# Designing a nanobody against a Gemmata TIGR03067 protein

The target is a TIGR03067 domain-containing protein from Gemmata.

Target sequence: MVRFALLGSLVLALVSHAWAEDKKDMPKELVPFQGTWKVVKAEVKGEAVLEKDFAAGRFIFEGTKVTVIEDEKSKPDVGTFAVSNEKEPFTIDLVQPDDKALGIYKFDKDGKLTMCFATGKDATRPKEFDGKNAALLVLEKVKK

Starting nanobody, numbered sequentially along the chain: EVQLVESGGGLVQAGGSLRLSCVASGISISMARMAWYRQPPGNERDWVATIGFIFSSYADSVKGRFTVSRDNAKNTLYLQMNSLEPEDTATYYCWDHKYNIWGQGTLVTVSS

Predicted starting complex, target first:
Amino acid sequence: MVRFALLGSLVLALVSHAWAEDKKDMPKELVPFQGTWKVVKAEVKGEAVLEKDFAAGRFIFEGTKVTVIEDEKSKPDVGTFAVSNEKEPFTIDLVQPDDKALGIYKFDKDGKLTMCFATGKDATRPKEFDGKNAALLVLEKVKK
Amino acid sequence: EVQLVESGGGLVQAGGSLRLSCVASGISISMARMAWYRQPPGNERDWVATIGFIFSSYADSVKGRFTVSRDNAKNTLYLQMNSLEPEDTATYYCWDHKYNIWGQGTLVTVSS
Repeated sequence: MVRFALLGSLVLALVSHAWAEDKKDMPKELVPFQGTWKVVKAEVKGEAVLEKDFAAGRFIFEGTKVTVIEDEKSKPDVGTFAVSNEKEPFTIDLVQPDDKALGIYKFDKDGKLTMCFATGKDATRPKEFDGKNAALLVLEKVKK
Repeated sequence: EVQLVESGGGLVQAGGSLRLSCVASGISISMARMAWYRQPPGNERDWVATIGFIFSSYADSVKGRFTVSRDNAKNTLYLQMNSLEPEDTATYYCWDHKYNIWGQGTLVTVSS
């Protein structure tokens, strides 16, 4: 977070920048995620998920916020996300106050996003993109 | 044609554990938003836990003691209940958000 390295000259500006800087100071690794993504393929613990069961699924990334939608009428699940792209496999964490999902991600050359998340309590972050012991999701960005 | 059937209730001593099951038919639960509710004797139905696509959430009274999970191969939702207290005595129901369908319930009695 950017509580750092201001010259200390104009303390009055710090409070007014908190909200405005979320987009300007967004970590560069979050930029490819921004927008709305629909689920186009899913496998959970070795079982392919039928289209009728994932078709309404959406992930919406806005700044550091992530919104997860399971069906058209549900209240969205809202959390935050953070990623690391320092070492493959790249990691993504989806976080709520009382829960987190630990995952890995990749973007393909067609712009699709693949995410693979640990399932179950105490599960460790996946090390590979397969759905045997994890939830594997392929997503496409929704055009505006 | 969508059905939810709970099982696994029974009598258990305080401090004990119990796992409830909810078998679904007519839908896949793999990415479904589902929940557990409970109705204590003489009281209204209270929310216990929700499992969503990514996140799970819990009522304050059960956090740290109860865990919701699913087994996709069996199309079954679970509620693992640990450190049970007499106040956990209730009929437990599973619920599917998409179809607004409830199971028949399974009775849990926690004795001191």

Every structure and binding effect described here is predicted by computation, not measured.

## CDR1 and the start of CDR2

Trial 1. Problem: The binder's Ser30, in CDR1, only grazes target Val44 and Val49. What does Ser30→Glu do?

Solution: Predicted affinity decreases, and the starting design remains the incumbent, the best so far. Glutamate also just skims the valines, probably leaving an unpaired charge beside a nonpolar surface.

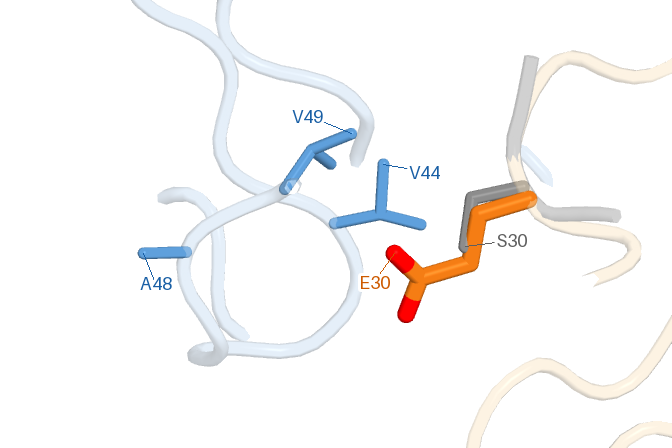
Ser30→Glu near target Val44, Ala48 and Val49, with the old side chain gray, the new one orange and target residues blue. Dashes in these pictures mark polar contacts in a single prediction; some don't hold up in repeat predictions, and the text doesn't count them.

Trial 2. Problem: Arg33, in CDR1, rests against target Glu70 and forms a salt bridge with Asp77. How does Arg33→Thr fare?

Solution: The variant is a poorer predicted binder. Threonine hydrogen-bonds to Glu70, but the salt bridge disappears, as does binder Met31's contact with target Val49. This acidic spot seems to suit a long, positive side chain.

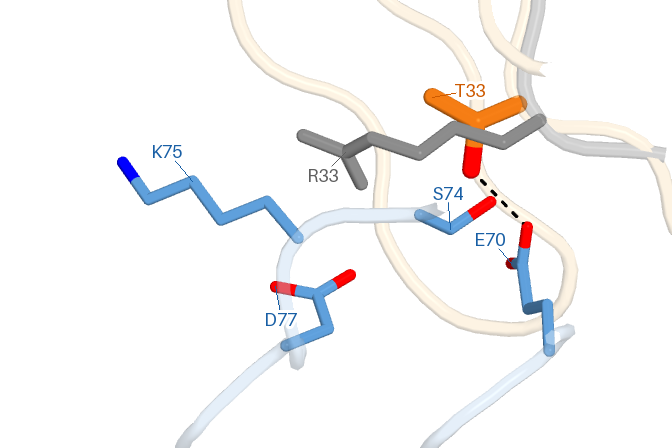
Arg33→Thr with target Glu70, Ser74, Lys75 and Asp77.

Trial 3. Problem: Phe53, in CDR2, contacts target Phe59, Glu70 and Leu137, with a backbone hydrogen bond to Glu70. What follows from Phe53→Leu?

Solution: Predicted affinity increases, and this design becomes the incumbent. Leucine trades Leu137 for Val68 and keeps the other contacts, while binder Lys98 settles against target Asp71. A smaller, branched hydrophobe may fit this site more easily.

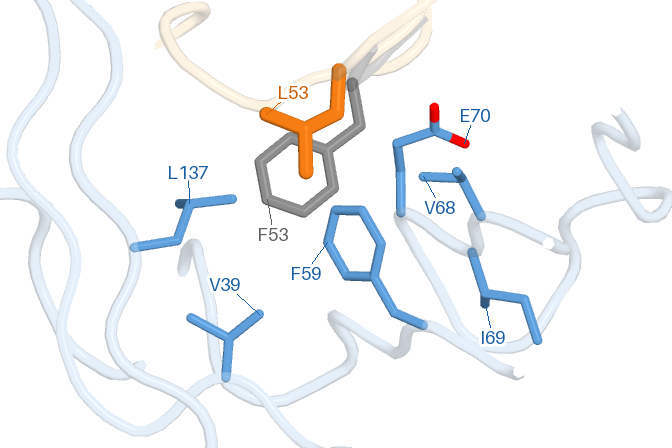
Phe53→Leu among target Phe59, Val68, Glu70 and Leu137.

## CDR2 and the loops on either side

Trial 4. Problem: Ser30 now touches target Val44. Lys98, in CDR3, lies against target Asp71 and hydrogen-bonds to the target's Lys52 backbone. What comes of Ser30→Leu/Lys98→Asn?

Solution: The pair is inferior by the score. Leu30 adds target Ala135, but Asn98 loses the hydrogen bond and hardly reaches Asp71. Binder Met31 leaves target Ala42 and Val49 and, with binder Ser28, meets target Asp53. Either edit could be responsible.

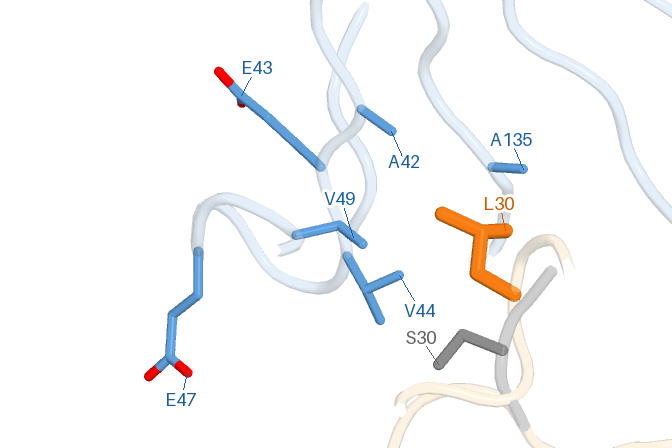
Ser30→Leu near target Ala42, Val44, Val49 and Ala135.

Trial 5. Problem: Ile54, in CDR2, nestles among target Phe59, Val68, Leu94 and Phe117. What is the effect of Ile54→Arg?

Solution: The predicted loss is large, and no reliable bound structure emerges. Burying a charge in this hydrophobic pocket is probably too costly.

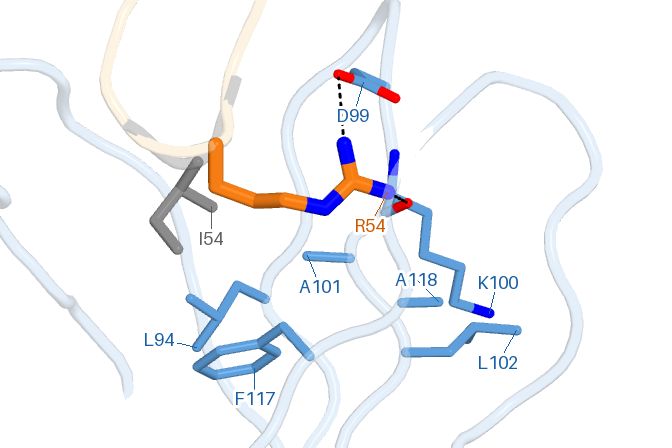
Ile54→Arg with target Leu94, Asp99, Ala101 and Phe117.

Trial 6. Problem: Ile54 occupies that pocket, and Lys98 touches target Asp71 and the Lys52 backbone. How does Ile54→Met/Lys98→Tyr compare?

Solution: It is predicted to weaken binding. Methionine keeps the same pocket partners. Tyr98 lies along target Asp71, Glu72 and Lys73, hydrogen-bonding to the latter two, but the Lys52 bond goes, as does binder His97's bond to the Lys73 backbone. The contacts leave the cause unclear.

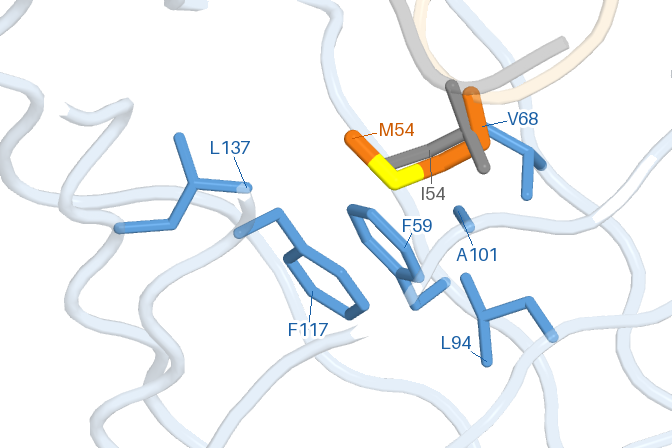
Ile54→Met among target Phe59, Val68, Leu94 and Phe117.

Trial 7. Problem: In CDR1, Gly26 has no lasting target contact, and Ser30 touches target Val44. What happens with Gly26→Ser/Ser30→Thr?

Solution: Predicted affinity is essentially unchanged, so the incumbent stays. Ser26 remains clear of the target and Thr30 still touches Val44, suggesting that this edge tolerates small, neutral replacements.

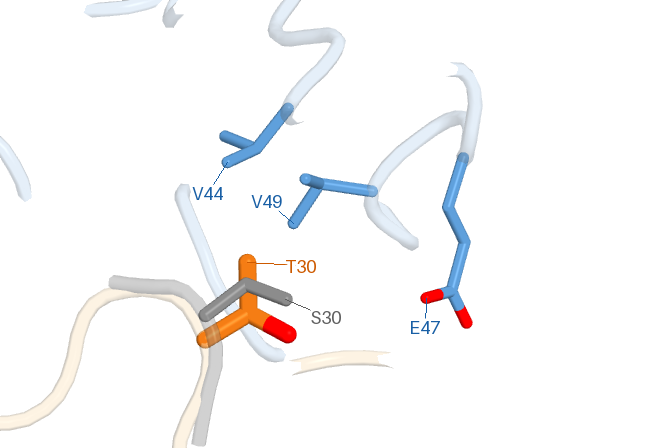
Ser30→Thr beside target Val44, Glu47 and Val49.

Trial 8. Problem: Lys98 bonds to the target's Lys52 backbone and lies against Asp71. What does Lys98→Phe do alone?

Solution: Predicted affinity decreases. Phenylalanine keeps Asp71 and gains a backbone hydrogen bond to target Lys73, but the Lys52 bond is lost. Binder Arg33, Phe55 and His97 also give up contacts. Lysine's positive charge probably suits this acidic loop better than a ring does.

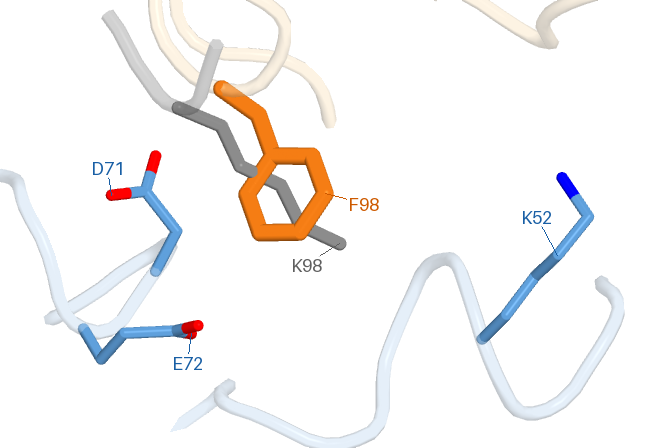
Lys98→Phe with target Lys52, Asp71 and Glu72.

Trial 9. Problem: Leu53 contacts target Phe59, Val68 and Glu70, with a backbone bond to the last. How does Leu53→Lys fare?

Solution: It is a far poorer predicted binder, with no dependable placement on the target. Despite the nearby glutamate, the side chain's surroundings appear too nonpolar for a charge.

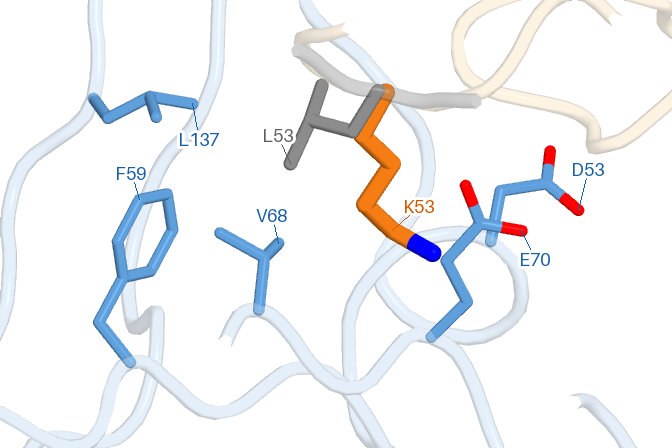
Leu53→Lys among target Phe59, Val68, Glu70 and Leu137.

Trial 10. Problem: Arg33 now forms salt bridges with target Glu70 and Asp77. Phe55, in CDR2, covers target Asp77, Gly79, Leu94, Val95, Gln96 and Asp99. What results from Arg33→Val/Phe55→Asp?

Solution: Predicted affinity decreases sharply, and the complex cannot be modelled with confidence. Valine cannot form salt bridges, and Asp55 would replace a ring with a negative charge near two target aspartates. Both edits may contribute.

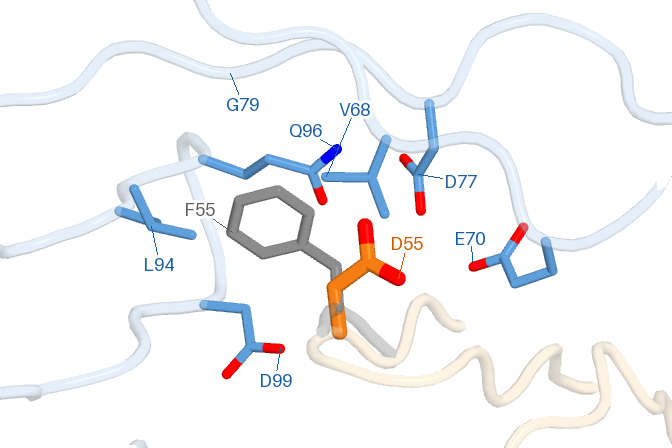
Phe55→Asp, overlaid on the incumbent's pose, with target Asp77, Leu94, Gln96 and Asp99.

Trial 11. Problem: Arg33 pairs with target Glu70 and Asp77, while Ile54 sits in the hydrophobic pocket. What about Arg33→Phe/Ile54→Arg?

Solution: The variant is far inferior by the score and has no trustworthy pose. Arg54 did this alone in trial 5, so little can be concluded about Phe33.

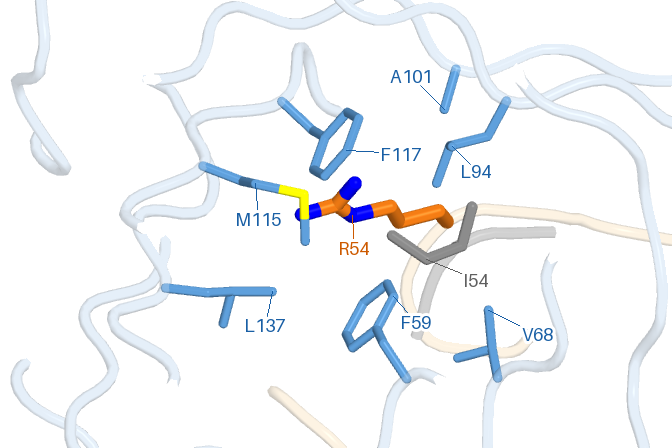
Ile54→Arg, overlaid on the incumbent's pose, with target Phe59, Val68, Leu94 and Phe117.

Trial 12. Problem: Ser30 touches target Val44, and Leu53 meets target Phe59, Val68 and Glu70. What does Ser30→Trp/Leu53→Phe bring?

Solution: It brings a predicted loss. Trp30 spreads over target Ala42, Val44, Val49, Ala135 and Leu137, and Phe53 adds Leu137, but binder Met31 loses Ala42 and Val49. Tryptophan may merely displace its neighbour, though undoing the edit from trial 3 could itself explain the result.

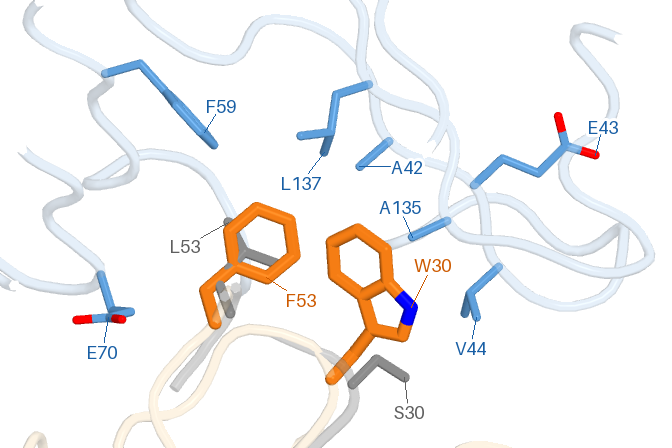
Ser30→Trp/Leu53→Phe with target Ala42, Val44, Phe59, Glu70 and Leu137.

## CDR3 position 97 and CDR2 position 55

Trial 13. Problem: His97, in CDR3, hydrogen-bonds to target Asp71 and the Lys73 backbone, and rests on Lys73 and Ser74. What is the effect of His97→Asp?

Solution: The edit is predicted to strengthen binding and is carried forward. Asp97 keeps Ser74 and bonds to the target's Lys75 backbone, while binder Lys98 gains a salt bridge with Asp71. Binder Arg33 loses its Glu70 salt bridge and comes close to the similarly charged Lys75. Aspartate may offset that positive charge while accepting a hydrogen bond from the loop.

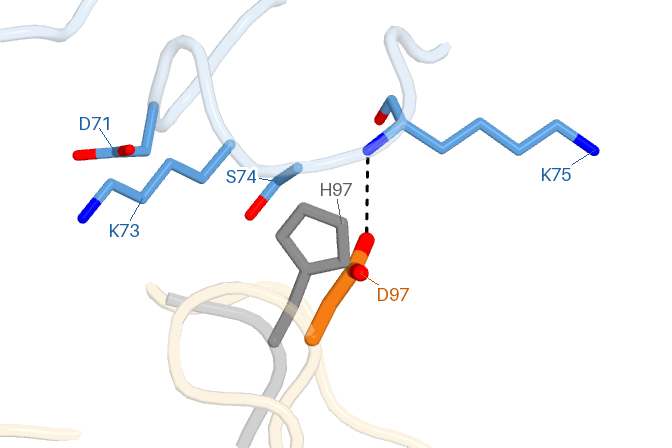
His97→Asp beside target Asp71, Lys73, Ser74 and Lys75.

Trial 14. Problem: Phe55 covers target Asp77, Gly79, Leu94, Val95, Gln96 and Asp99, and its CDR2 neighbour Ser56 makes a backbone hydrogen bond to Asp99. How does Phe55→Trp/Ser56→Glu fare?

Solution: The pair gives a predicted gain and enters the incumbent. Trp55 keeps the old partners, adds target Val66, Val68 and Val78, and hydrogen-bonds to the Leu94 backbone. Glu56 retains the Asp99 bond. Fuller packing and the indole NH offer a plausible explanation, but neither edit is tested alone.

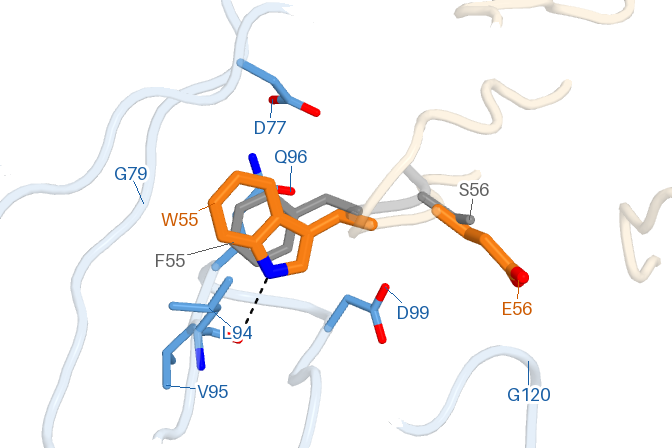
Phe55→Trp/Ser56→Glu with target Asp77, Gly79, Leu94, Gln96 and Asp99.

Trial 15. Problem: Ser30 now brushes target Val44 and Val49, while Asp97 touches target Ser74 and bonds to the Lys75 backbone. What follows from Ser30→Trp/Asp97→Asn?

Solution: Predicted affinity decreases steeply. Trp30 covers target Ala42, Val44 and Val49, again with binder Met31 losing Val49. Asn97 scarcely touches its loop, binder Arg33 rearranges its contacts, and binder Leu53 loses its backbone bond to target Glu70. Bulk at 30, the missing charge at 97, or both may unsettle the fit.

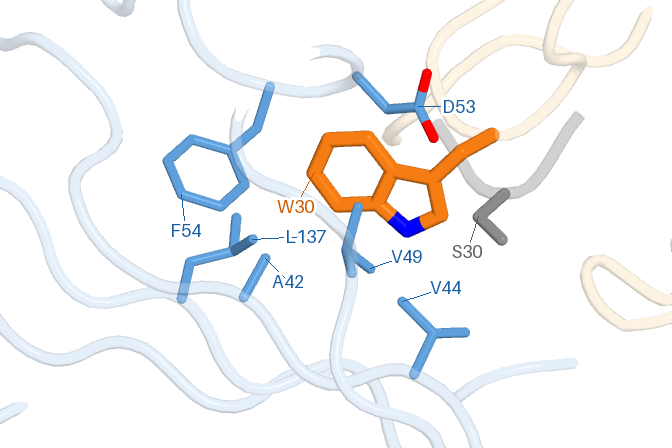
Ser30→Trp near target Ala42, Val44, Val49 and Phe54.

Trial 16. Problem: Trp55 spans target Val66, Val68, Asp77 to Gly79, Leu94 to Gln96 and Asp99, and bonds to the Leu94 backbone. What does Trp55→Ser do?

Solution: It is predicted to weaken binding greatly, leaving no convincing bound structure. Serine is presumably much too small to fill the site.

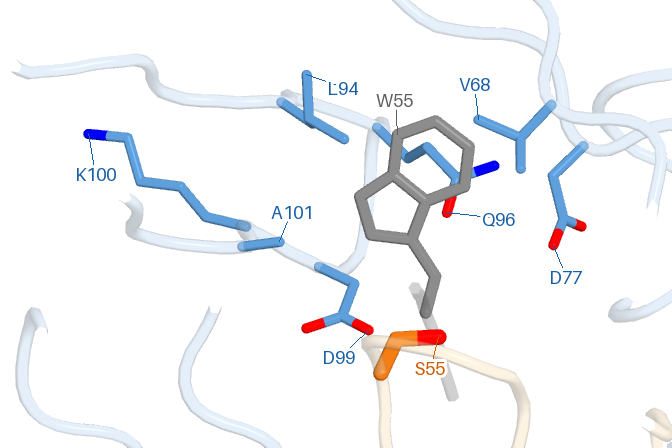
Trp55→Ser with target Val68, Asp77, Leu94, Gln96 and Asp99.

Trial 17. Problem: Trp55 still covers that site and bonds to the target's Leu94 backbone. How does Trp55→Tyr compare?

Solution: The variant is a much poorer predicted binder. Tyrosine touches only target Asp77, Leu94, Gln96 and Asp99 and lacks the hydrogen bond, while binder Ile54 trades target Val68 for Ala101. Since phenylalanine is tolerated here, a poorly accommodated hydroxyl may matter alongside ring size.

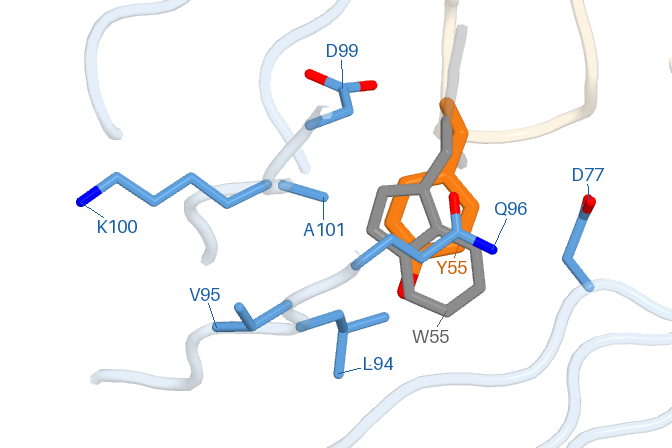
Trp55→Tyr with target Asp77, Leu94, Val95, Gln96 and Asp99.

## The whole interface

The best design comes from trial 14 and carries Phe53→Leu/Phe55→Trp/Ser56→Glu/His97→Asp. It is a far better predicted binder than the start, with a confidently modelled interface.

Final sequence: EVQLVESGGGLVQAGGSLRLSCVASGISISMARMAWYRQPPGNERDWVATIGLIWESYADSVKGRFTVSRDNAKNTLYLQMNSLEPEDTATYYCWDDKYNIWGQGTLVTVSS

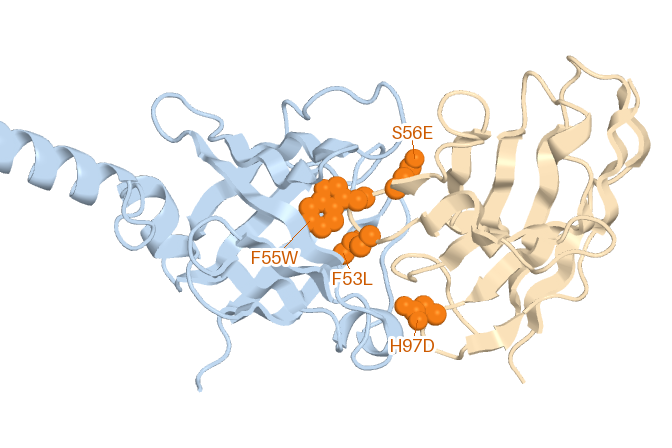
The final complex, with the target pale blue, the binder pale orange and side chains that differ from the start as orange spheres.

The predictions favor a hydrophobic CDR2 core. Binder Leu53 sits against target Phe59, Ile54 fills the pocket of Phe59, Val68, Leu94 and Phe117, and Trp55 packs broadly while bonding to the Leu94 backbone. Position 56 bonds through its backbone, so the value of glutamate there is uncertain.

Around this core, they favor matched polar residues: binder Arg33 for target Asp77, Lys98 for target Asp71, and Asp97 for the target's Lys75 backbone. At the edge, a small, neutral residue at binder position 30 appears to leave Met31 room against target Val49.

The predictions argue against charges in the CDR2 core, serine or tyrosine at 55, and removing the positive charges at 33 or 98. Glutamate at 30 is disfavored too, and bulky residues there, tested only alongside other edits, add contacts without any predicted gain.